User: A binder for the FeS cluster biogenesis domain-containing protein from Bacillaceae faces a mixed surface, where greasy side chains lie among charged groups and exposed backbone. How can a nanobody cover the greasy parts while satisfying the polar ones?

The target: MSVNITFTDAAKEMLTPIVAESGRQLKLKYDTNGCGCLVDGVPALWLVDEADEDDLAVETNFVPVLLERSRLIFFDETMTIDVKPGTTVFQLKSPGQMLNGHMPLVKVGSGDER

The starting nanobody: QVQLVESGGGLVQAGGSLRLSCAASGSLISAYIVGWYRQAPGKQRELVAAISSRDSTNYADSVKGRFTISRGNAKNTVYLQMNSLSVEDTAVYYCAATPNLDSVGSVREEDYKYWGQGTQVTVSS

Structure prediction before any mutation:
């Protein structure tokens, strides 16, 4: 399964200073919140220092985004990352559904966990 | 995906300096590992310098102390400052970039996904 991710202009504008200054990478994580219930996970947008062994880089119209090879089945083949108007909260959309309408950026590593 | 365009090459006298630029478009170069490679006539292409997305640097022994790789993220550009040039530095210089997929420690030439077209540097005596 191949995955196509597109950022809206609003999402790029919000993320550019964060990504450009840190040199860290964006990751679209399928977050099970430690429960181990794969069907109950939600997509999350993470900012990480390094890729994990299970990660692959997906080309986008912005920067490469990491996804977990073992969790690709939980994503759609075509997705858009947008930002809620007037906020700093992101949204993951696909044609015909909102995969996560409240997706804050989580900074992982270096003592920050969210 | 990212597109790379090198500039700043040309003819320079031995002992002189040049600054090469690698301008990126289509993505943010800060999200990539970037390497400068060079290929002299009749020789294999070789690494000159590399910079990680976190600004860690690596240099070939033949250029250490003379060349400096750096980022100008506000201009979406990576630079190679070349000082104390000699005729042995004559080559086509290529900028290359790849997303960081695994450990940051050893990116090989075949791991670079994106390449510029190259810029000629010629050092005369």
């Amino acid at each position: 399964m191949s995955v196509n991710i597109t950022f809206t202009d609003a999402a790029k504008e919000m993320l550019t200073p964060i990504v450009a200054e840190s040199g860290r990478q964006l990751k679209l994580k399928y977050d099970t919140n430690g429960c181990g219930c794969l069907v109950d996970g939600v997509p999350a947008l993470w900012l990480v220092d390094e890729a994990d062994e299970d990660d692959l880089a997906v080309e986008t119209n912005f920067v490469p985004v990491l996804l977990e090879r073992s969790r690709l089945i939980f994503f759609d083949e075509t997705m858009t990352i947008d930002v809620k108007p007037g906020t700093t909260v992101f949204q993951l959309k696909s044609p015909g559904q909102m995969l996560n309408g409240h997706m804050p950026l989580v900074k992982v590593g270096s003592g920050d966990e969210r | 995906q990212v597109q790379l365009v090198e500039s700043g090459g040309g003819l320079v006298q031995a002992g002189g300096s040049l600054r090469l630029s690698c301008a990126a478009s289509g993505s943010l170069i800060s999200a990539y590992i970037v390497g400068w490679y060079r290929q002299a006539p009749g020789k294999q292409r070789e690494l000159v310098a590399a910079i990680s997305s976190r600004d860690s640097t690596n240099y070939a022994d033949s250029v250490k102390g003379r060349f400096t790789i750096s980022r100008g993220n506000a201009k979406n550009t990576v630079y190679l400052q070349m000082n104390s040039l000699s005729v042995e530095d004559t080559a086509v210089y290529y900028c290359a970039a790849t997303p960081n997929l695994d450990s940051v420690g050893s990116v090989r030439e075949e791991d670079y996904k994106y390449w510029g077209q190259g810029t000629q540097v010629t050092v005369s005596s």

Expert: We can compare each step with the parent sequence, the best design so far. All structures and outcomes here are computed predictions, untested by experiment. Numbering runs sequentially along each chain, with no antibody scheme.

User: The first step is L28Y+S30T+N100V. In the binder's CDR1, L28 rests against target T16, V19, F62 and V63, and S30 grazes target V19, A20 and G23. In CDR3, the backbone of N100 hydrogen-bonds to target Q25. What happens?

Expert: Predicted affinity decreases, so the parent sequence stays. No reliable pose emerges. Tyrosine may be too large for leucine's hydrophobic patch, but the edits cannot be separated.

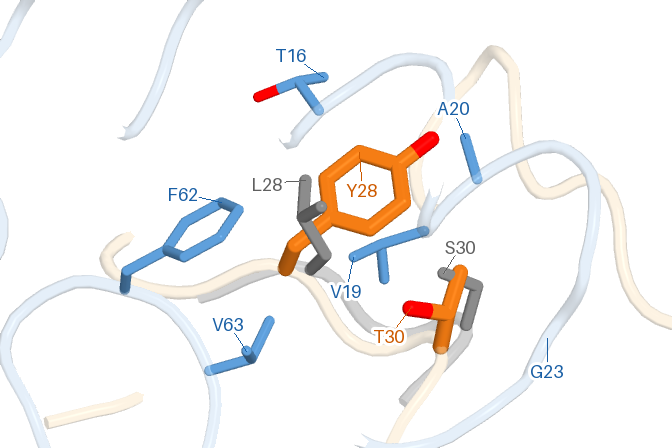
L28Y+S30T near target V19, A20, F62 and V63, with old side chains gray, new ones orange and target residues blue. Dashes in these pictures mark polar contacts in a single prediction; the description keeps to bonds found in a majority of the models.

User: What about Y32V+R54H+Y114R? Binder Y32 touches target P64, R54 in CDR2 forms a salt bridge with target D49 near the like-charged R24, and Y114 in CDR3 leans on and hydrogen-bonds to target E59.

Expert: This is expected to hurt and is dropped. The geometry is uncertain, though mostly neutral histidine would probably give up the salt bridge.

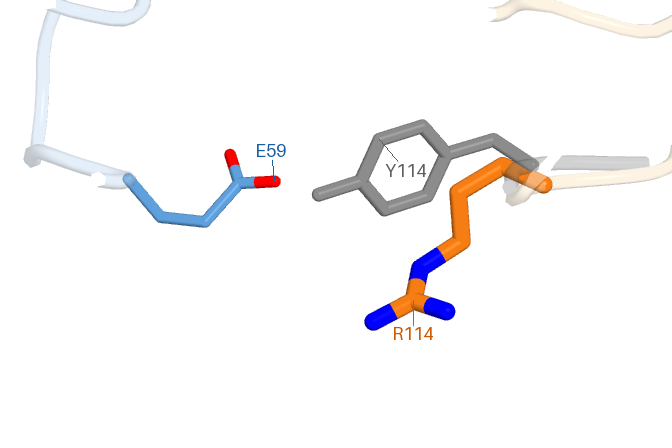
Y114R beside target E59, overlaid on the parent sequence's pose.

User: And S27D+L101Y+Y114A? Binder S27 hydrogen-bonds to the backbone of target F62, L101 contacts target A57, and Y114 holds target E59.

Expert: Predicted affinity decreases sharply, with no dependable placement. Alanine cannot replace tyrosine's hydrogen bond, which may be part of the cost.

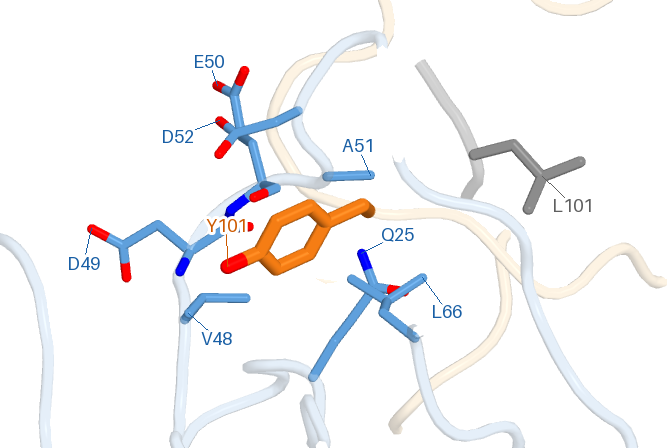
L101Y overlaid on the parent sequence's pose, near target Q25, A51 and L66.

User: What does N100A do, at the residue whose backbone bonds to target Q25?

Expert: It is expected to help, and it joins the parent sequence. A100 only brushes target Q25 and A51, while binder L28 gains contact with target A20. A smaller side chain may let the loops settle closer.

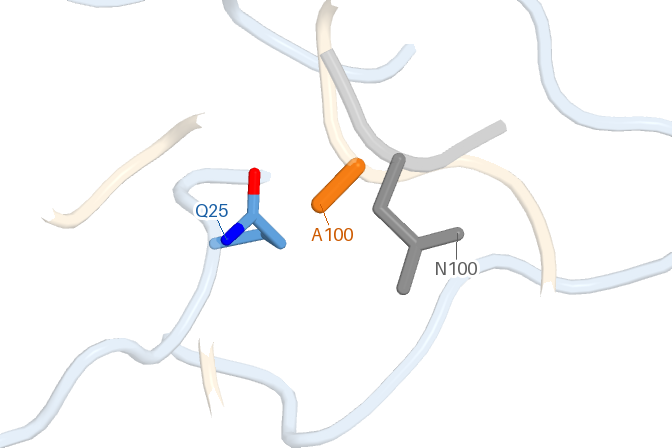
N100A beside target Q25.

User: Next is S56R+T98A+D102Y, one edit in CDR2 and two in CDR3. None of the old residues touches the target consistently.

Expert: Predicted affinity increases greatly, and all three are carried forward. The new residues make no lasting contact either, and binder P99 loses its contact with target P64, so the contacts do not explain the gain. An effect on loop shape is possible.

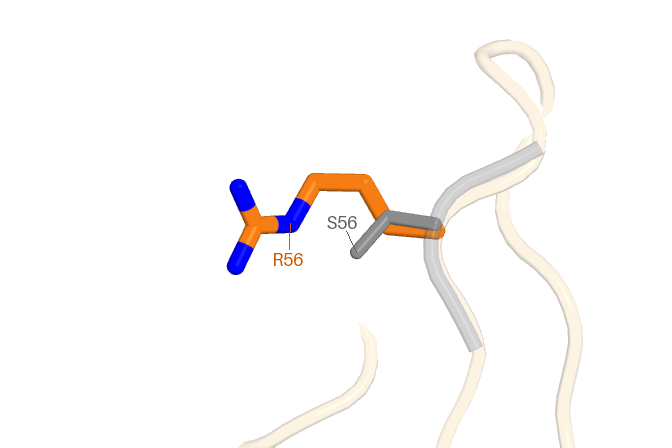
S56R, with no target residue close enough to draw.

User: In this parent sequence, R54 lies against target D49 and forms a salt bridge with it. How does R54W fare?

Expert: It is expected to hurt badly. Tryptophan touches target D49 and E50 and bonds to the D49 backbone, but binder Q1 loses a hydrogen bond to target E59, and S30 loses contact with target A20. The new packing apparently cannot replace the charge pair.

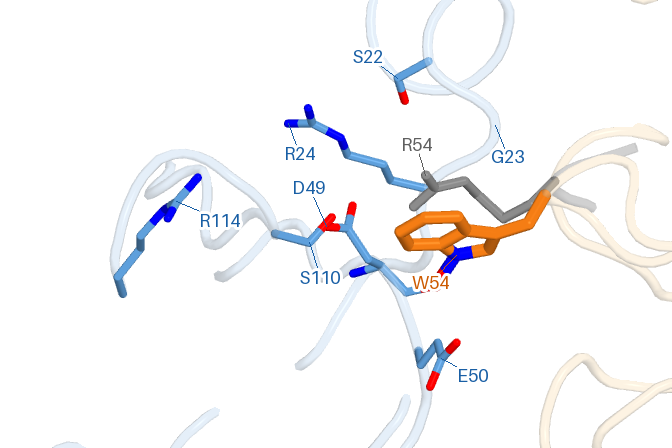
R54W near target R24, D49 and E50.

User: What of S27M+S30L+A100F? Binder S27 and S30 bond to the target backbone at F62 and V19 respectively, S30 also touches target A20, and A100 now rests on target Q25.

Expert: Predicted affinity decreases steeply, and the pose is unresolved. Losing both hydroxyls while adding bulk probably spoils a close fit.

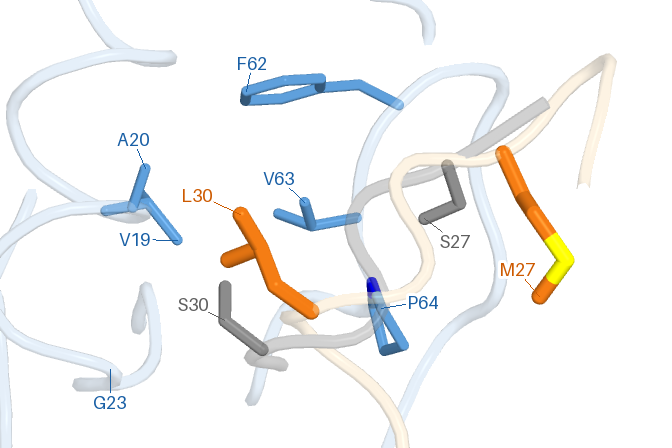
S27M+S30L near target V19, A20, F62 and V63.

User: And A31S+S53L+L101Y? Binder A31 touches target V63, S53 hydrogen-bonds to target Q25 and the G23 backbone, and L101 lies along target D55, L56 and A57.

Expert: These edits are expected to hurt severely. There is no trustworthy structure to inspect, but leucine's side chain cannot make serine's hydrogen bonds.

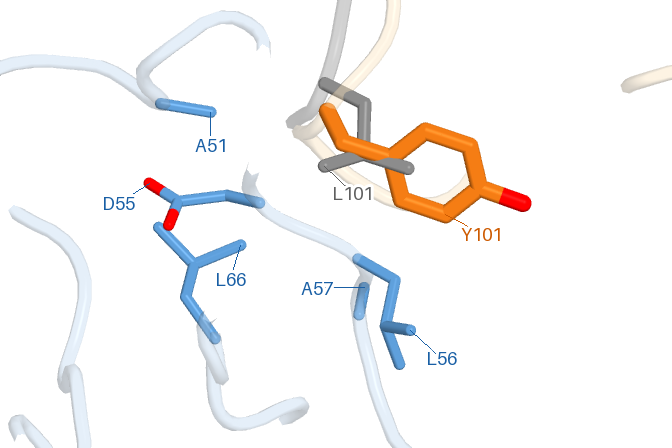
L101Y near target D55, L56 and A57.

User: How about G26S+S30P+Y114W? Binder G26 skims target N61 and F62, S30 meets the target helix at V19 and A20, and Y114 bonds to target E59.

Expert: Predicted affinity decreases greatly, leaving no clear binding mode. Proline removes a hydrogen-bond donor and restricts the loop, and tryptophan lacks tyrosine's hydroxyl. Either could contribute.

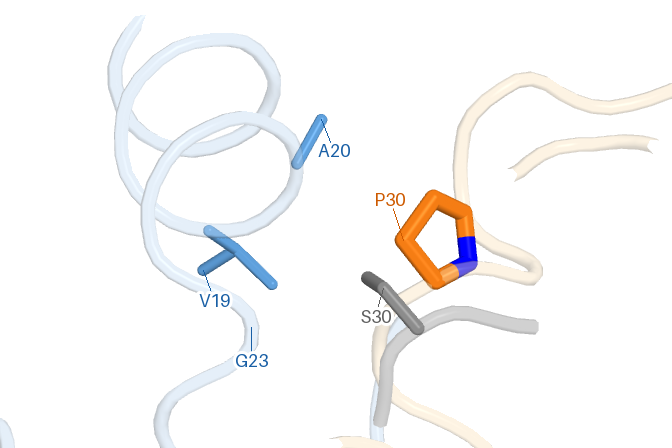
S30P beside target V19, A20 and G23.

User: What does L101V do alone, shortening the side chain that lies on target D55, L56 and A57?

Expert: Predicted affinity is essentially unchanged, and the parent sequence keeps leucine. Valine touches target A51, L56 and A57, while binder R56 gains a salt bridge with target E50. The gains and losses seem to balance.

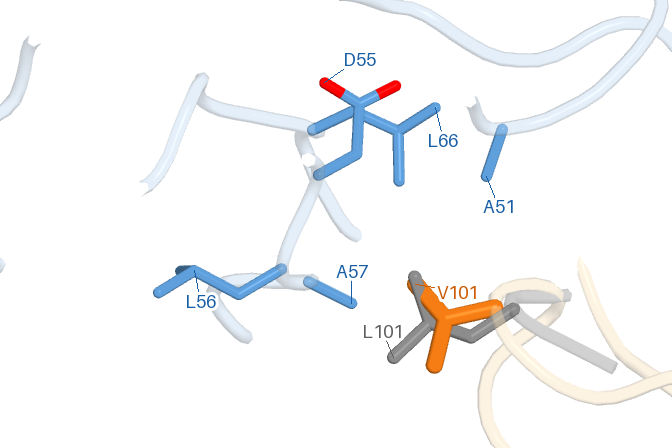
L101V among target A51, D55, L56 and A57.

User: Binder Y32 now hydrogen-bonds to target E59 as well as touching P64. What about Y32K?

Expert: It is expected to hurt greatly, and its placement is uncertain. Lysine could in principle pair with glutamate, so the result suggests that tyrosine's ring and well-placed hydroxyl matter more than opposite charge.

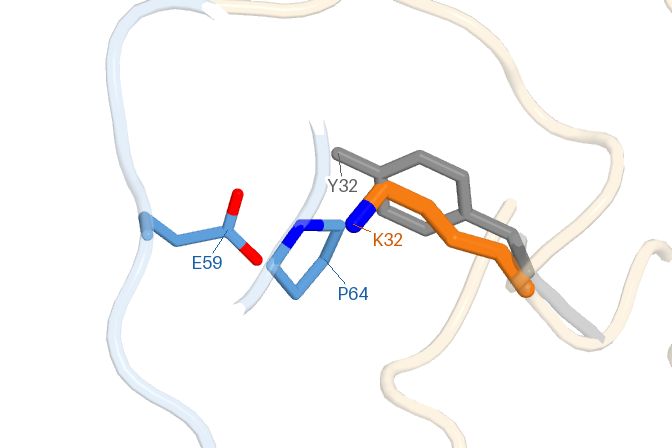
Y32K overlaid on the parent sequence's pose, beside target E59 and P64.

User: And L101Y by itself, where leucine covers target D55, L56 and A57?

Expert: Predicted affinity decreases sharply. Tyrosine contacts target A51 and A57, while binder S53 and A100 both lose their hold on target Q25. The ring probably displaces neighboring contacts, and may have burdened the earlier combinations containing it.

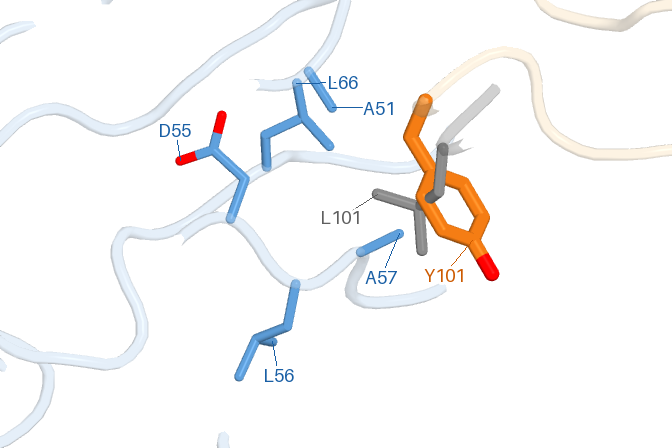
L101Y among target A51, D55, L56 and A57.

User: Next comes D55G+A100H+L101V. The binder's own D55 has no stable target contact, A100 touches target Q25, and L101 lies on the target strand from D55 to A57.

Expert: This is expected to hurt badly. Histidine still touches target Q25, but valine keeps only target L56. Since L101V alone is neutral, histidine's bulk, glycine's flexibility or the combination is the likely cause.

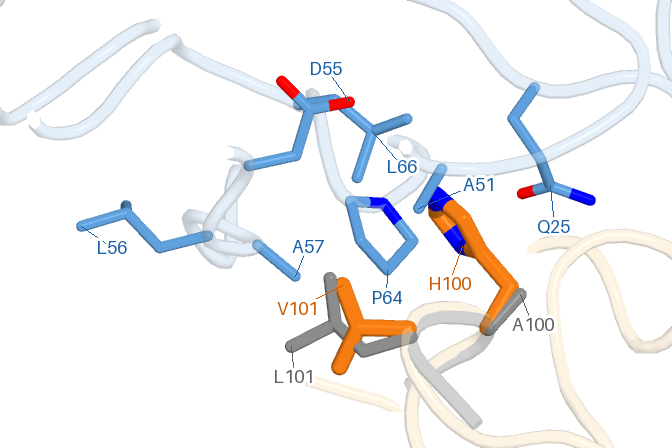
A100H+L101V near target Q25, D55, L56 and A57.

User: What about S30K, replacing the serine that bonds to the backbone of target V19 and touches A20?

Expert: Predicted affinity decreases. Lysine rests on target A20 and G23 without that bond. Binder S53 gains packing against target G23, but Q1 loses its bond to target E59 and L28 its contact with target F62. The longer side chain may shift CDR1.

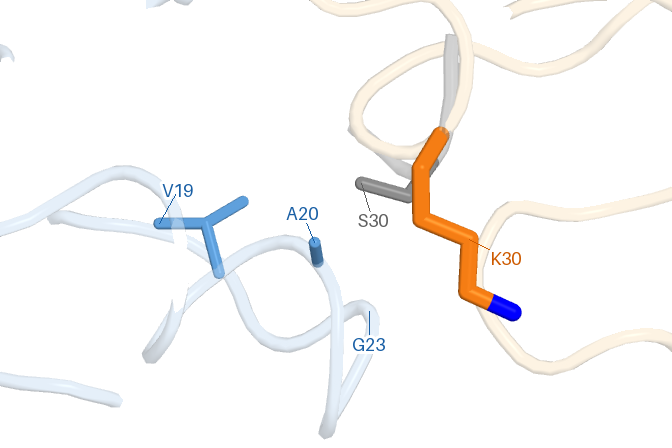
S30K beside target V19, A20 and G23.

User: And S53N+N58K+L101V? Binder S53 bonds to target G23 and Q25, N58 has no persistent contact, and L101 covers target D55 to A57.

Expert: The step is expected to hurt. Asparagine keeps the bond to the target G23 backbone but lacks the one to Q25, lysine finds no steady partner, and valine touches target A51, L56 and A57. The missing bond is a plausible cause, though it is not isolated.

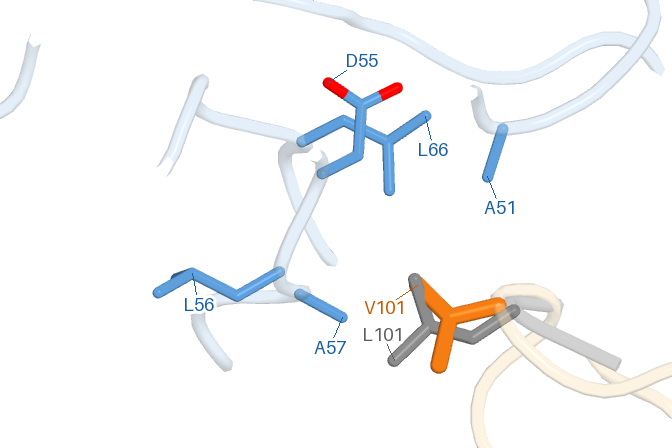
L101V near target A51, L56 and A57.

User: How does S27D+L101T+Y114M fare? The old residues meet the target at the F62 backbone, the D55 to A57 strand and E59, respectively.

Expert: Predicted affinity decreases steeply, without a settled pose. The aspartate and methionine side chains normally donate no hydrogen bonds, and threonine is more polar than leucine, so several contacts may suffer.

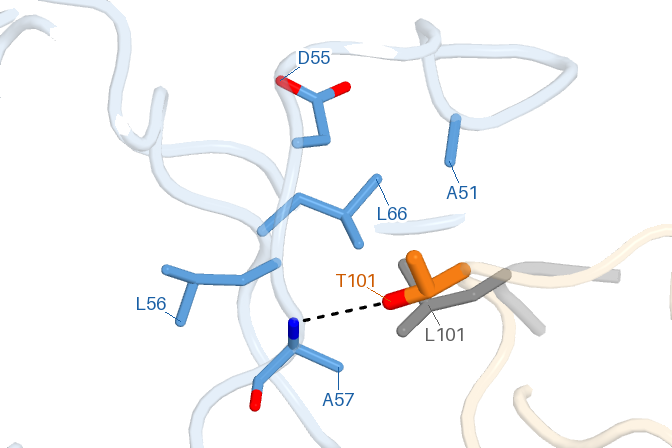
L101T near target D55, L56 and A57.

User: What of L28Q+R54H+A100R? Binder L28 sits in the hydrophobic patch around target V19 and F62, R54 pairs with target D49, and A100 touches target Q25.

Expert: Together they are expected to hurt severely. The new contacts cannot be assigned, but a polar amide in a greasy patch, a lost charge and crowding are all possible reasons.

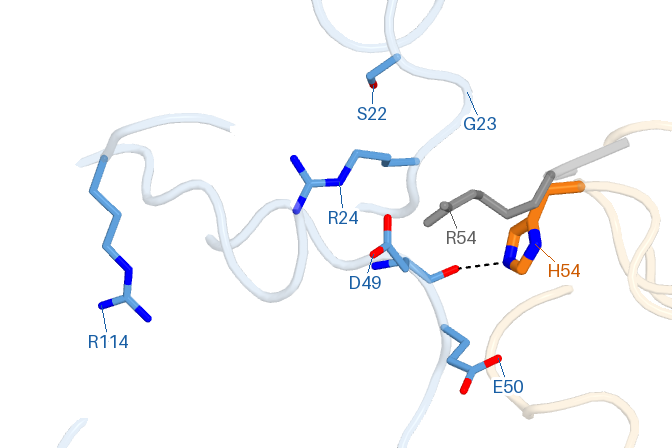
R54H near target R24, D49 and E50.

User: And S30R+A31I+Y32I? Binder S30 meets target V19 and A20, A31 touches target V63, and Y32 engages target E59 and P64.

Expert: Predicted affinity decreases greatly, and no convincing arrangement appears. Larger side chains may push CDR1 off the target as the serine and tyrosine hydrogen bonds disappear.

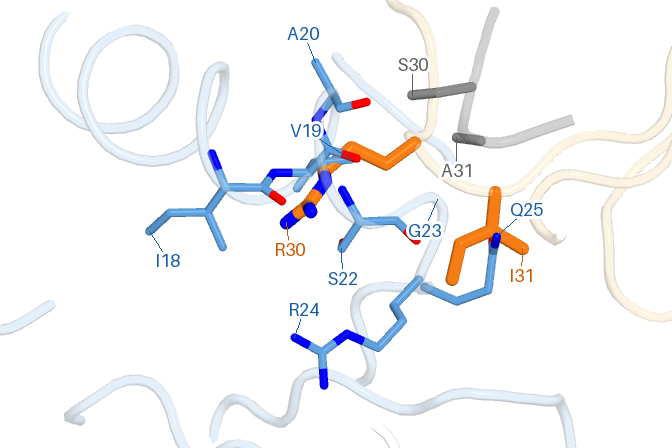
S30R+A31I overlaid on the parent sequence's pose, near target V19, A20, G23 and Q25.

User: Which design comes out best, and what does this target want?

Expert: The best carries S56R+T98A+A100 in place of N100, together with D102Y. Its predicted affinity is far above the start's, and its interface is modelled with moderate confidence.

Its sequence: QVQLVESGGGLVQAGGSLRLSCAASGSLISAYIVGWYRQAPGKQRELVAAISSRDRTNYADSVKGRFTISRGNAKNTVYLQMNSLSVEDTAVYYCAAAPALYSVGSVREEDYKYWGQGTQVTVSS

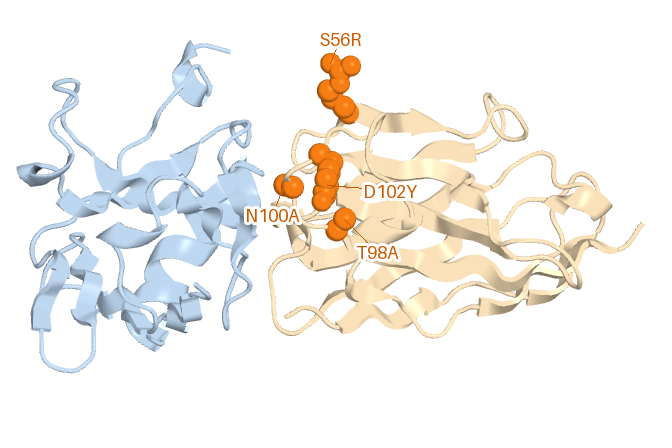
The whole final complex, with the target pale blue, the binder pale orange and side chains that differ from the start as orange spheres.

The predictions favor aliphatic side chains at two binder positions: L28 against target T16, V19, A20, F62 and V63, and leucine or valine at 101 against target L56 and A57. Around these they favor small residues, with binder S27, S30 and S53 bonding to target backbone, A31 on target V63 and A100 on target Q25. The target's acids take specific partners, binder R54 for D49 and binder Y32 and Y114 for E59. Binder positions 27, 28, 31, 53 and 114 change only in combinations, so their preferences are less certain, and S56R+T98A+D102Y is favored only as a group.

The predictions argue against tyrosine at binder position 101, lysine at 30 or 32, and tryptophan at 54. More broadly, they favor avoiding extra bulk in the contacting loops, especially where it costs a hydrogen bond or salt bridge.